The binder covers a mixed surface on its target, a nucleoside/nucleotide kinase family protein from Holdemanella: a loop bearing methionine and valine, several strands, and part of a helix. All structures and outcomes here are computed, not measured: every verdict on binding comes from a computational prediction of the interface.

Target sequence: MKMMNKFIVNGNEVNAYYSSNDINDVLIPLLKRWIHIYETKKKRVIVYLAACPGSGKSTLALFLEELFKSLNASCTFQTIGMDGFHFYNDYLKKHDLLNEKGSRNTFDVEKLKSYILKTKEEDCFWPIYSRMVHNPIENQVYIQSDIVLIEGNYLLSKDAPWNELLPLCDDSVFLNVDPSILKERLIKRKSLSIGLDKAIHFYEQSDSKNIQYVLNSKQCPNIEIELSTR

Starting nanobody (VHH): QVQLVETGGGSVQAGDSLTLSCAASERNAFSVDAGWYRQVPGKEREPVAALAGSGDITNYADSVEGRFTISRDNAKNTMYLRMSSLKPEDTAVYYCAAVKLRSSLYQSLYWGQGTQVTVSS

Folding the sequences together gives this model.
């Protein structure tokens, strides 16, 4: 049976990446942990999922949504990414940051902080990043669940202004992936659009620097996880 | 499932104007992102113009900026591409496309079947 084939062909990754041991020993316990936090707090639970570029954090977040349905919990769960908090292109151009898009300096962290604070107290809309207009688009995803997982590369960074975010969550998770796997995966994916030589160059000029930054700047999460090959 | 139907293509002379329409089968088809692409035989489909669902953010290819205008009419559930000062280089099959959110982290892209625009010298 095929479900969302185009994203999941990318897409079939959800089913192919997670072993029975990962599901039973890591992922289900994480979901049950967050359910317990919600039952104790009796208010919205905010969870951070951070990882390096290429780690598959968005795929994991989507899989966690599907896995949560199987638990028949009385509370609700949803995920959201931080990519909608890029600065708009006009700002990036004015500050000579457009060629660094995706790096820690290209996100409006003050806006992200404001949205997280609001989300802790009420239902609200979040922006997404549009690949067609190459900018954020406001008010696209309605946040209304009891447990909200926010995924993003820099959520655990110790450096200002990112360092103001970690105190705002109820739980924090870092997904570890060996950097050699990240390199191989990122180059392969990029090479499909620009060819191998250009993909290697792009990795060396951008992705590798962002990976090193995430690893060197992350604060200690509540939980670190490593899954089987992804 | 979203169906997109382009109309308004045809043959015109250089310097003429032409407006393409894209009608959608679902009311909220253009609520996230929508746009126009074009394809010359033997080449890859290229972006021409895009419009955010909010209606306030656009993106145009350099080759058409200042000459083409993307717009939307929510009451008619239709997206438009007004093309002015047409050049022979604008000759292509034009496709409309729309984005739909499947989840908070998953976006799908839907295509029309295309309409031919031919610009003669």
């Amino acid at each position: 049976m095929k479900m969302m084939n185009k994203f999941i062909v990318n897409g079939n990754e959800v089913n192919a990446y997670y072993s029975s041991n990962d599901i039973n020993d890591v992922l289900i316990p994480l979901l049950k942990r967050w359910i317990h936090i919600y039952e104790t707090k009796k208010k919205r639970v905010i969870v951070y999922l951070a990882a390096c570029p290429g780690s598959g954090k968005s795929t994991l977040a989507l899989f966690l949504e599907e896995l949560f349905k199987s638990l028949n919990a009385s509370c609700t769960f949803q995920t959201i990414g931080m990519d909608g908090f890029h600065f708009y292109n006009d700002y990036l151009k004015k500050h000579d940051l457009l060629n660094e898009k995706g790096s820690r300096n290209t996100f409006d962290v003050e806006k992200l902080k404001s949205y997280i604070l609001k989300t802790k107290e009420e239902d609200c809309f979040w922006p997404i990043y549009s690949r067609m207009v190459h900018n954020p688009i406001e008010n696209q995803v309605y946040i209304q669940s009891d447990i909200v997982l926010i995924e993003g590369n820099y959520l655990l960074s110790k450096d200002a202004p990112w360092n103001e975010l970690l105190p705002l969550c109820d739980d924090s998770v870092f997904l570890n992936v060996d950097p050699s796997i990240l390199k191989e995966r990122l180059i392969k994916r990029k090479s499909l659009s620009i060819g191998l030589d250009k993909a290697i160059h792009f990795y060396e000029q951008s992705d590798s620097k962002n990976i090193q930054y995430v690893l060197n700047s992350k604060q200690c999460p509540n939980i670190e996880i490593e899954l089987s090959t992804r | 499932q979203v169906q997109l139907v382009e109309t308004g293509g045809g043959s015109v002379q250089a310097g003429d104007s032409l407006t393409l329409s894209c009608a959608a089968s679902e009311r909220n088809a253009f609520s996230v992102d929508a746009g126009w692409y074009r394809q010359v035989p033997g080449k890859e489909r290229e972006p021409v113009a895009a419009l955010a669902g909010s209606g306030d953010i656009t993106n145009y290819a350099d080759s058409v900026e200042g000459r083409f205008t993307i717009s939307r009419d929510n009451a008619k559930n239709t997206m438009y591409l007004r093309m002015s000062s047409l050049k022979p280089e604008d000759t292509a099959v034009y496709y409309c496309a729309a984005v739909k959110l499947r989840s908070s982290l998953y976006q799908s892209l839907y295509w029309g079947q295309g309409t031919q625009v031919t610009v003669s010298s």

Numbering is sequential along each chain, not an antibody scheme. The binder's D33 (CDR1), A50 (CDR2) and V99 (CDR3) surround target M132, while its A52, I57 and N59 (CDR2) meet target V133. Further along CDR3, residues 104 to 106 reach the target's strands and helical L62.

## Variant 1: A50V, L105M, Y106P

The calculation strongly disfavors A50V with L105M and Y106P. The original residues touch target M132, the L62/I80/E151 patch and F7, respectively, but the variant cannot be placed reliably. Proline may distort CDR3, though the three effects are inseparable here.

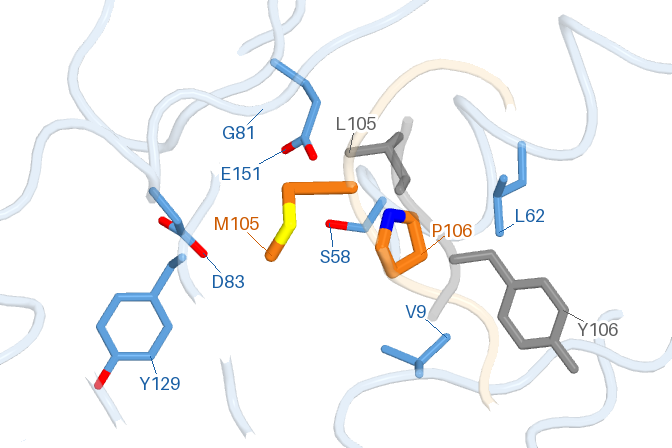
L105M and Y106P near target L62, G81 and E151, with old side chains gray, new ones orange and target residues blue. The close-ups each come from a single predicted structure, whose polar contacts are dashed; some don't hold up in repeat predictions, and the text doesn't count them.

## Variant 2: D33Q, S104T, Y106F

Together, D33Q, S104T and Y106F score below the starting design. Glutamine keeps the hydrogen bond to target S130, threonine adds bonds to target E65 and T79, and phenylalanine reaches target I8 and L62 as well as F7. These richer contacts do not explain the decline.

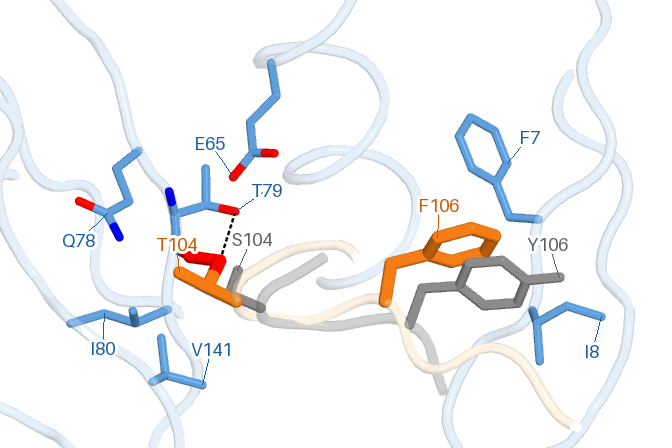
S104T and Y106F with target F7, I8, E65 and T79.

## Variant 3: R102P, S104T

Predicted binding is much weaker with R102P and S104T. Binder R102 has no stable partner, while S104 hydrogen-bonds to the backbone of target T79. No dependable complex emerges after the change, perhaps because proline restricts the shape of CDR3.

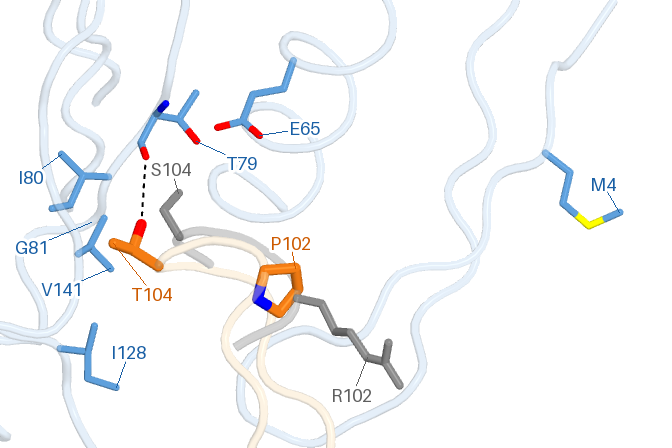
S104T and R102P with target E65, T79, I80 and V141.

## Variant 4: A34V

A34V, in CDR1, is predicted to be highly deleterious. Alanine only grazes target M132, yet valine leaves the binding mode uncertain. A branched side chain may crowd the nanobody's own core.

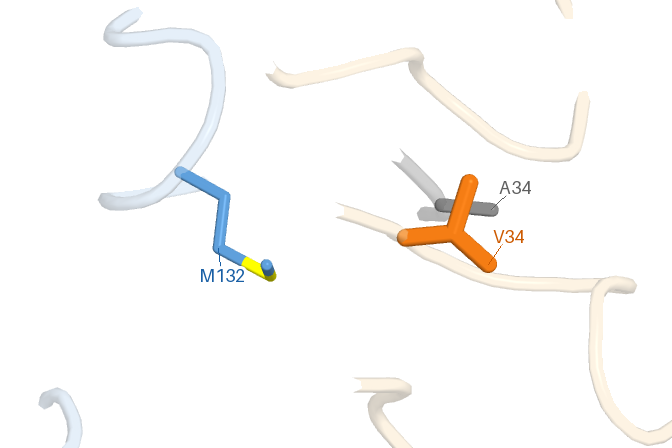
A34V beside target M132.

## Variant 5: A50V

On its own, A50V scores below the start. Valine retains alanine's contact with target M132 and adds V133. The space against this loop may simply fit a methyl group better.

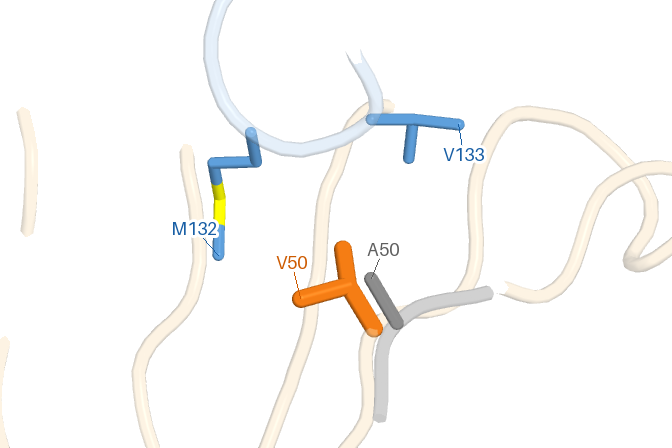
A50V with target M132 and V133.

## Variant 6: I57L

I57L is predicted to be beneficial, and this variant becomes the current lead. The CDR2 side chain shifts from target V133 to Y88. Leucine branches farther from the backbone than isoleucine, which may let it lie more comfortably against the aromatic ring.

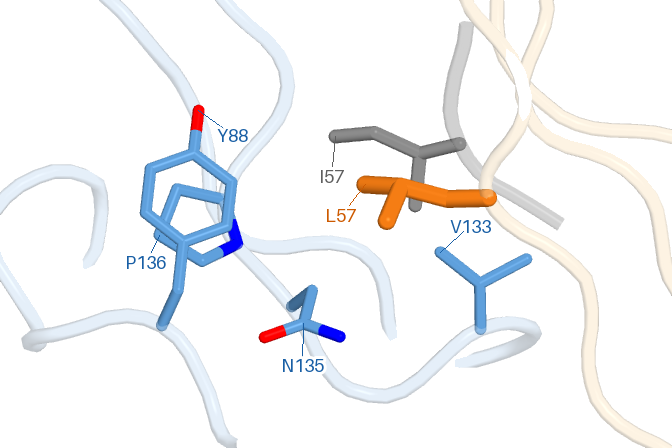
I57L with target Y88, V133, N135 and P136.

## Variant 7: S104R

S104R scores far below the current lead. Serine hydrogen-bonds to target T79 and nestles against I80 and V141, whereas arginine yields no trustworthy placement. It is probably too long for this spot beside the strands.

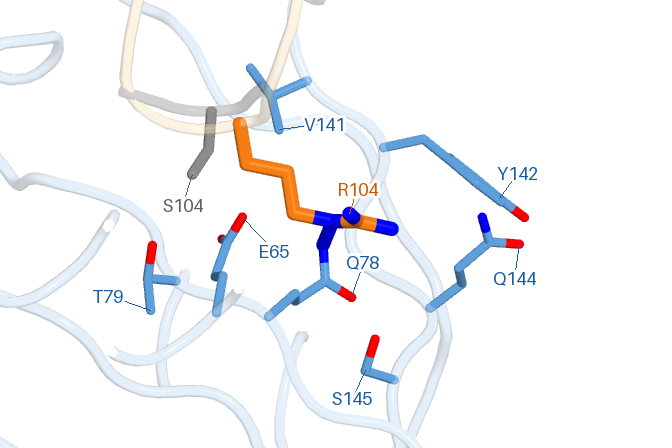
S104R with target E65, Q78, T79 and V141.

## Variant 8: L57I, S103G, L109N

Combining the reversion L57I with S103G and L109N is strongly disfavored by the calculation. In the lead, L57 meets target Y88, S103 brushes target L62 and E65, and L109 skims target M132. The variant has no convincing docked arrangement. Since the start docks with I57, the CDR3 mutations probably contribute.

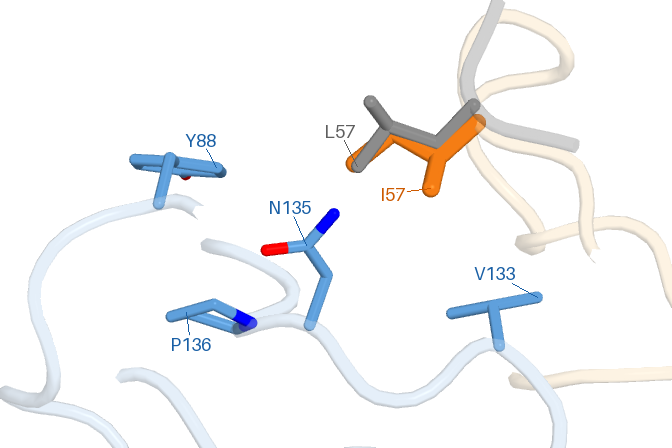
L57I with target Y88 and V133.

## Variant 9: S104G

S104G is predicted to be neutral and is not kept. Glycine gives up the hydrogen bonds to target T79, while binder S103 gains one to target E65, possibly compensating. The serine side chain at 104 thus appears dispensable.

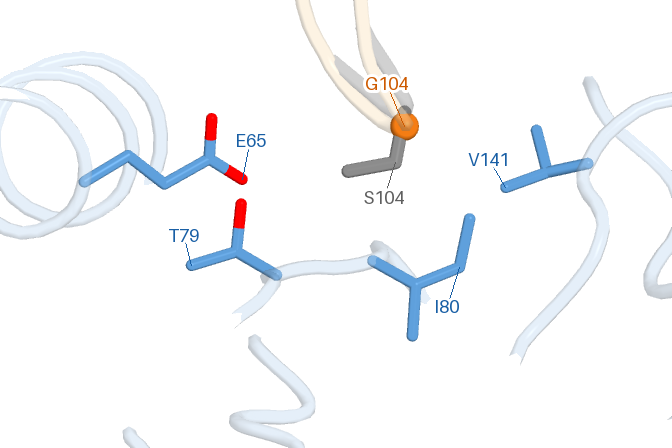
S104G with target E65, T79, I80 and V141.

## Variant 10: D33E

Predicted binding is about the same with D33E, so the lead stands. Glutamate preserves the hydrogen bond to target S130, adds one to the M132 backbone and reaches I137. The extra contacts bring no evident benefit.

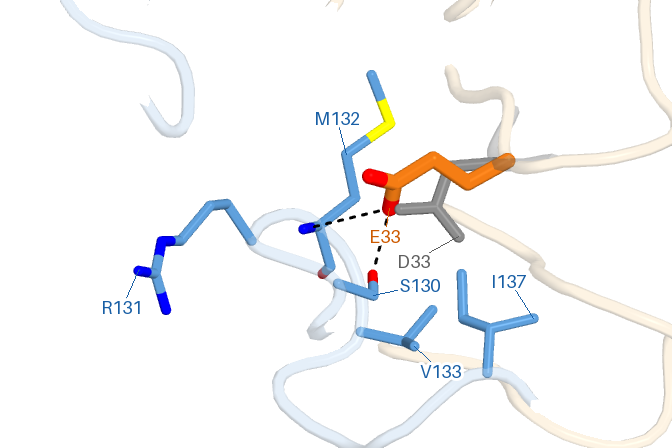
D33E with target S130, M132 and I137.

## Variant 11: Y106K

Y106K scores level with the current lead and is set aside. Tyrosine lies against target F7, I8 and L62, while lysine keeps only L62. The aromatic ring apparently contributes little on balance.

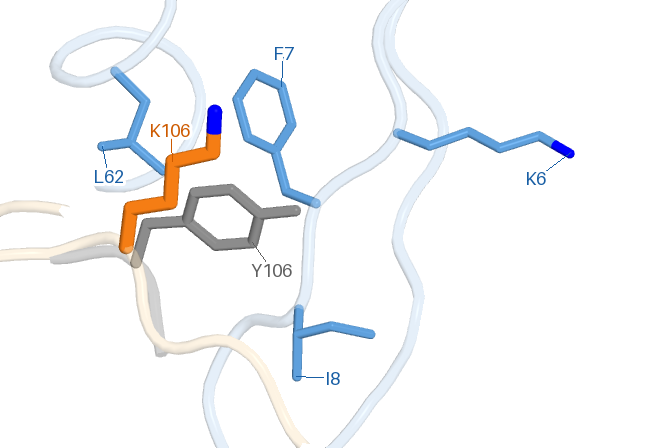
Y106K with target F7, I8 and L62.

## Variant 12: S104D, Y106F

The pair S104D and Y106F is predicted to be deleterious. Aspartate trades hydrogen bonds with target T79 for one to the G81 backbone and sits close to the negatively charged E65. Phenylalanine keeps target F7 but loses I8 and L62. Charge repulsion is plausible, although neither mutation is tested alone.

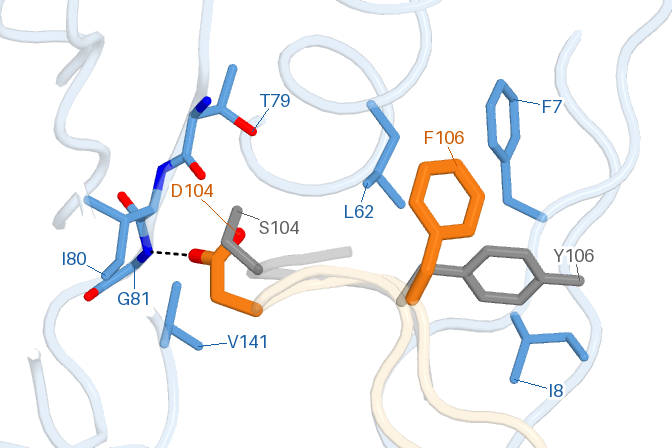
S104D and Y106F with target F7, L62, T79 and G81.

## Variant 13: Y106A, S108K

With Y106A and S108K, predicted binding is stronger, and both enter the lead. Alanine retains only target L62, while lysine lightly touches target I8, where serine had no lasting partner. Binder Q107 gains a hydrogen bond to the backbone of target Y129, suggesting that the pair lets CDR3 settle differently.

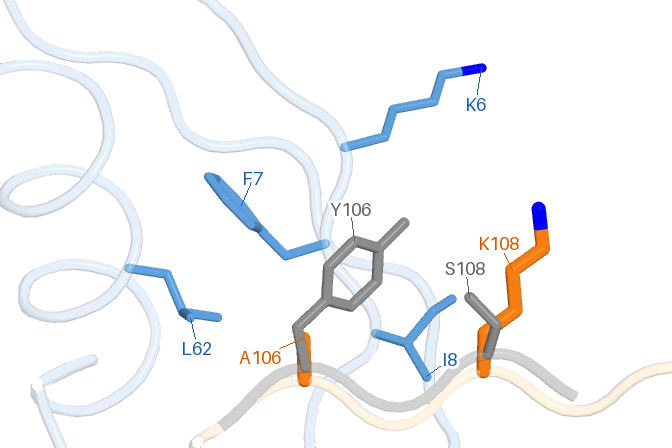
Y106A and S108K with target F7, I8 and L62.

## Variant 14: D33A, S54N, K100Q

The calculation favors D33A, S54N and K100Q together, and all are carried forward. Alanine stays against target M132 but loses the hydrogen bond to S130. Binder positions 54 and 100 have no persistent contact before or after. Binder A50 gains target V133, while N59 loses a bond to the target M132 backbone. The contacts leave this improvement unexplained.

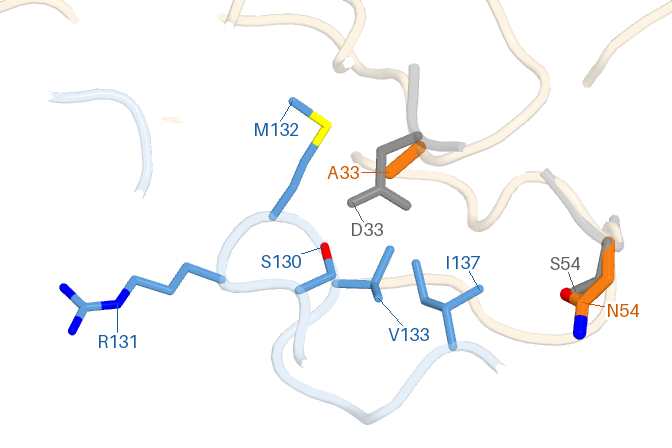
D33A and S54N with target S130, M132 and I137.

## Variant 15: S104L, L105F

S104L with L105F scores below the current lead. Leucine at 104 exchanges the target T79 backbone bond and I80 contact for Q78. Phenylalanine keeps target L62 and I80, swapping E151 for T79. The combined bulk may hold CDR3 in a poorer position along the strand.

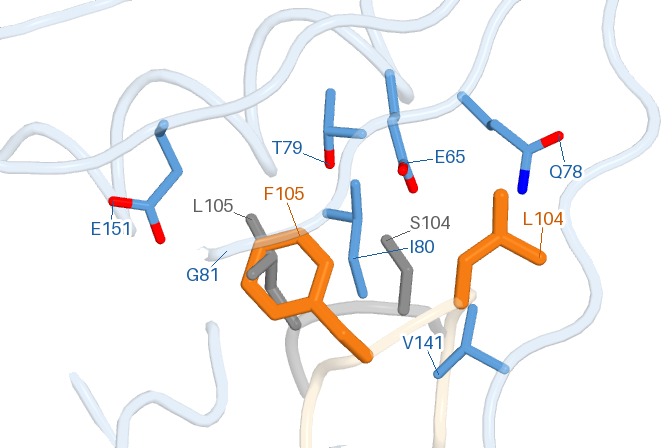
L105F and S104L with target Q78, T79, I80 and E151.

## Variant 16: V32K, L101Y

V32K and L101Y make predicted binding far weaker. In CDR1, valine's glancing contacts with target I128, I137 and Q140 shrink to Q140 alone. In CDR3, residue 101 moves from target Q140 to I128. Binder Y37 and A50 also lose target M132 and V133, respectively, so the larger residues may disturb the grip on that loop.

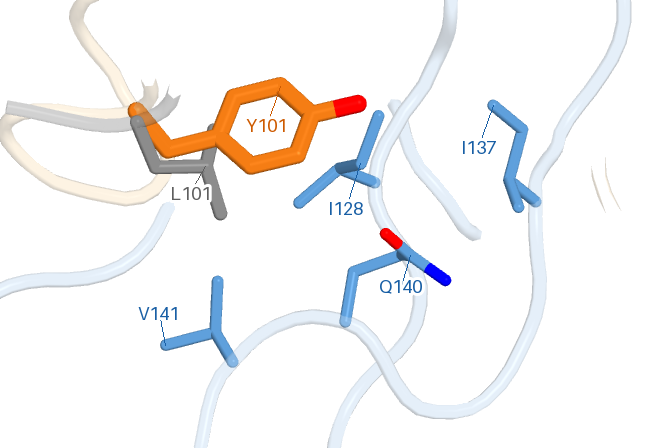
L101Y with target I128, I137 and Q140.

## Variant 17: N54T, L105D

N54T plus L105D scores above the current lead and replaces it. Threonine brings position 54 into faint contact with target I137 and Q140. Aspartate keeps target I80, loses L62 and hydrogen-bonds to the G81 backbone, despite the like charge of nearby E151. Binder L57, S103 and Q107 gain contacts with target V133, E65 and I128, respectively. These gains may outweigh the repulsion, but neither mutation can be credited alone.

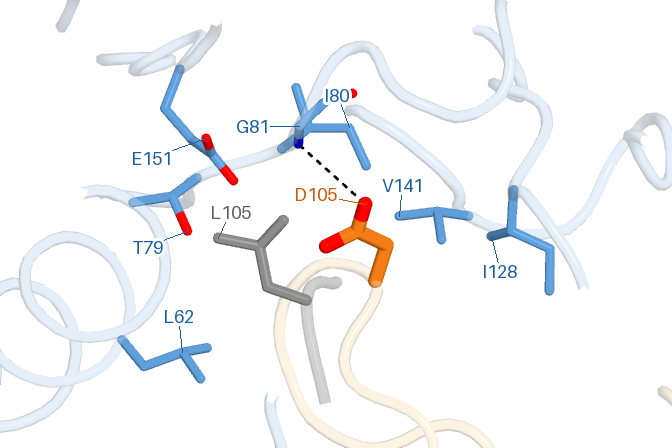
L105D with target L62, I80, G81 and E151.

## The final design

Variant 17 is the best overall, with much stronger predicted binding than the start and a confidently modelled interface. It carries D33A, S54T, I57L, K100Q, L105D, Y106A and S108K.

Final sequence: QVQLVETGGGSVQAGDSLTLSCAASERNAFSVAAGWYRQVPGKEREPVAALAGTGDLTNYADSVEGRFTISRDNAKNTMYLRMSSLKPEDTAVYYCAAVQLRSSDAQKLYWGQGTQVTVSS

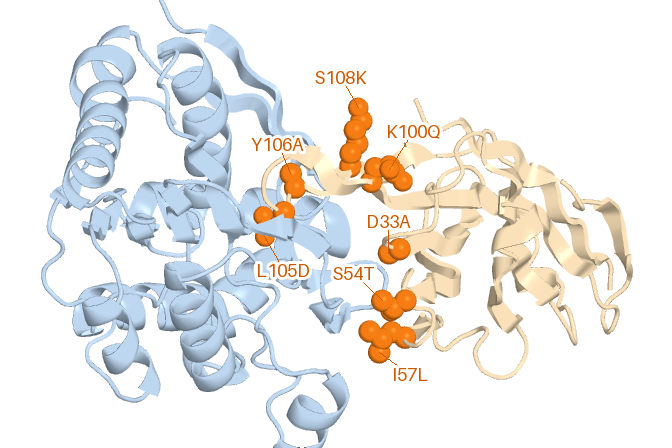
The final complex, with the target pale blue, the binder pale orange and side chains that differ from the start as orange spheres.

## What this target wants

The predictions favor a largely nonpolar cradle for target M132 and V133, built from binder A33, framework Y37, A50, A52, L57, N59 and V99. They prefer alanine to valine at 34 and 50. Leucine at 57, reaching target Y88, is the only gain traced to a single mutation.

In CDR3, the favored design sets L101 against target I128 and Q140, then uses polar residues at 103, 104, 105 and 107 to hydrogen-bond with target E65 and the backbones of T79, G81 and Y129. Binder position 104 does best with serine or glycine, and 106 needs no aromatic ring.

The calculations argue against arginine at 104. Less firmly, because the mutations come in combinations, they also discourage other enlargements there, proline at 102 or 106, and lysine at 32 paired with tyrosine at 101.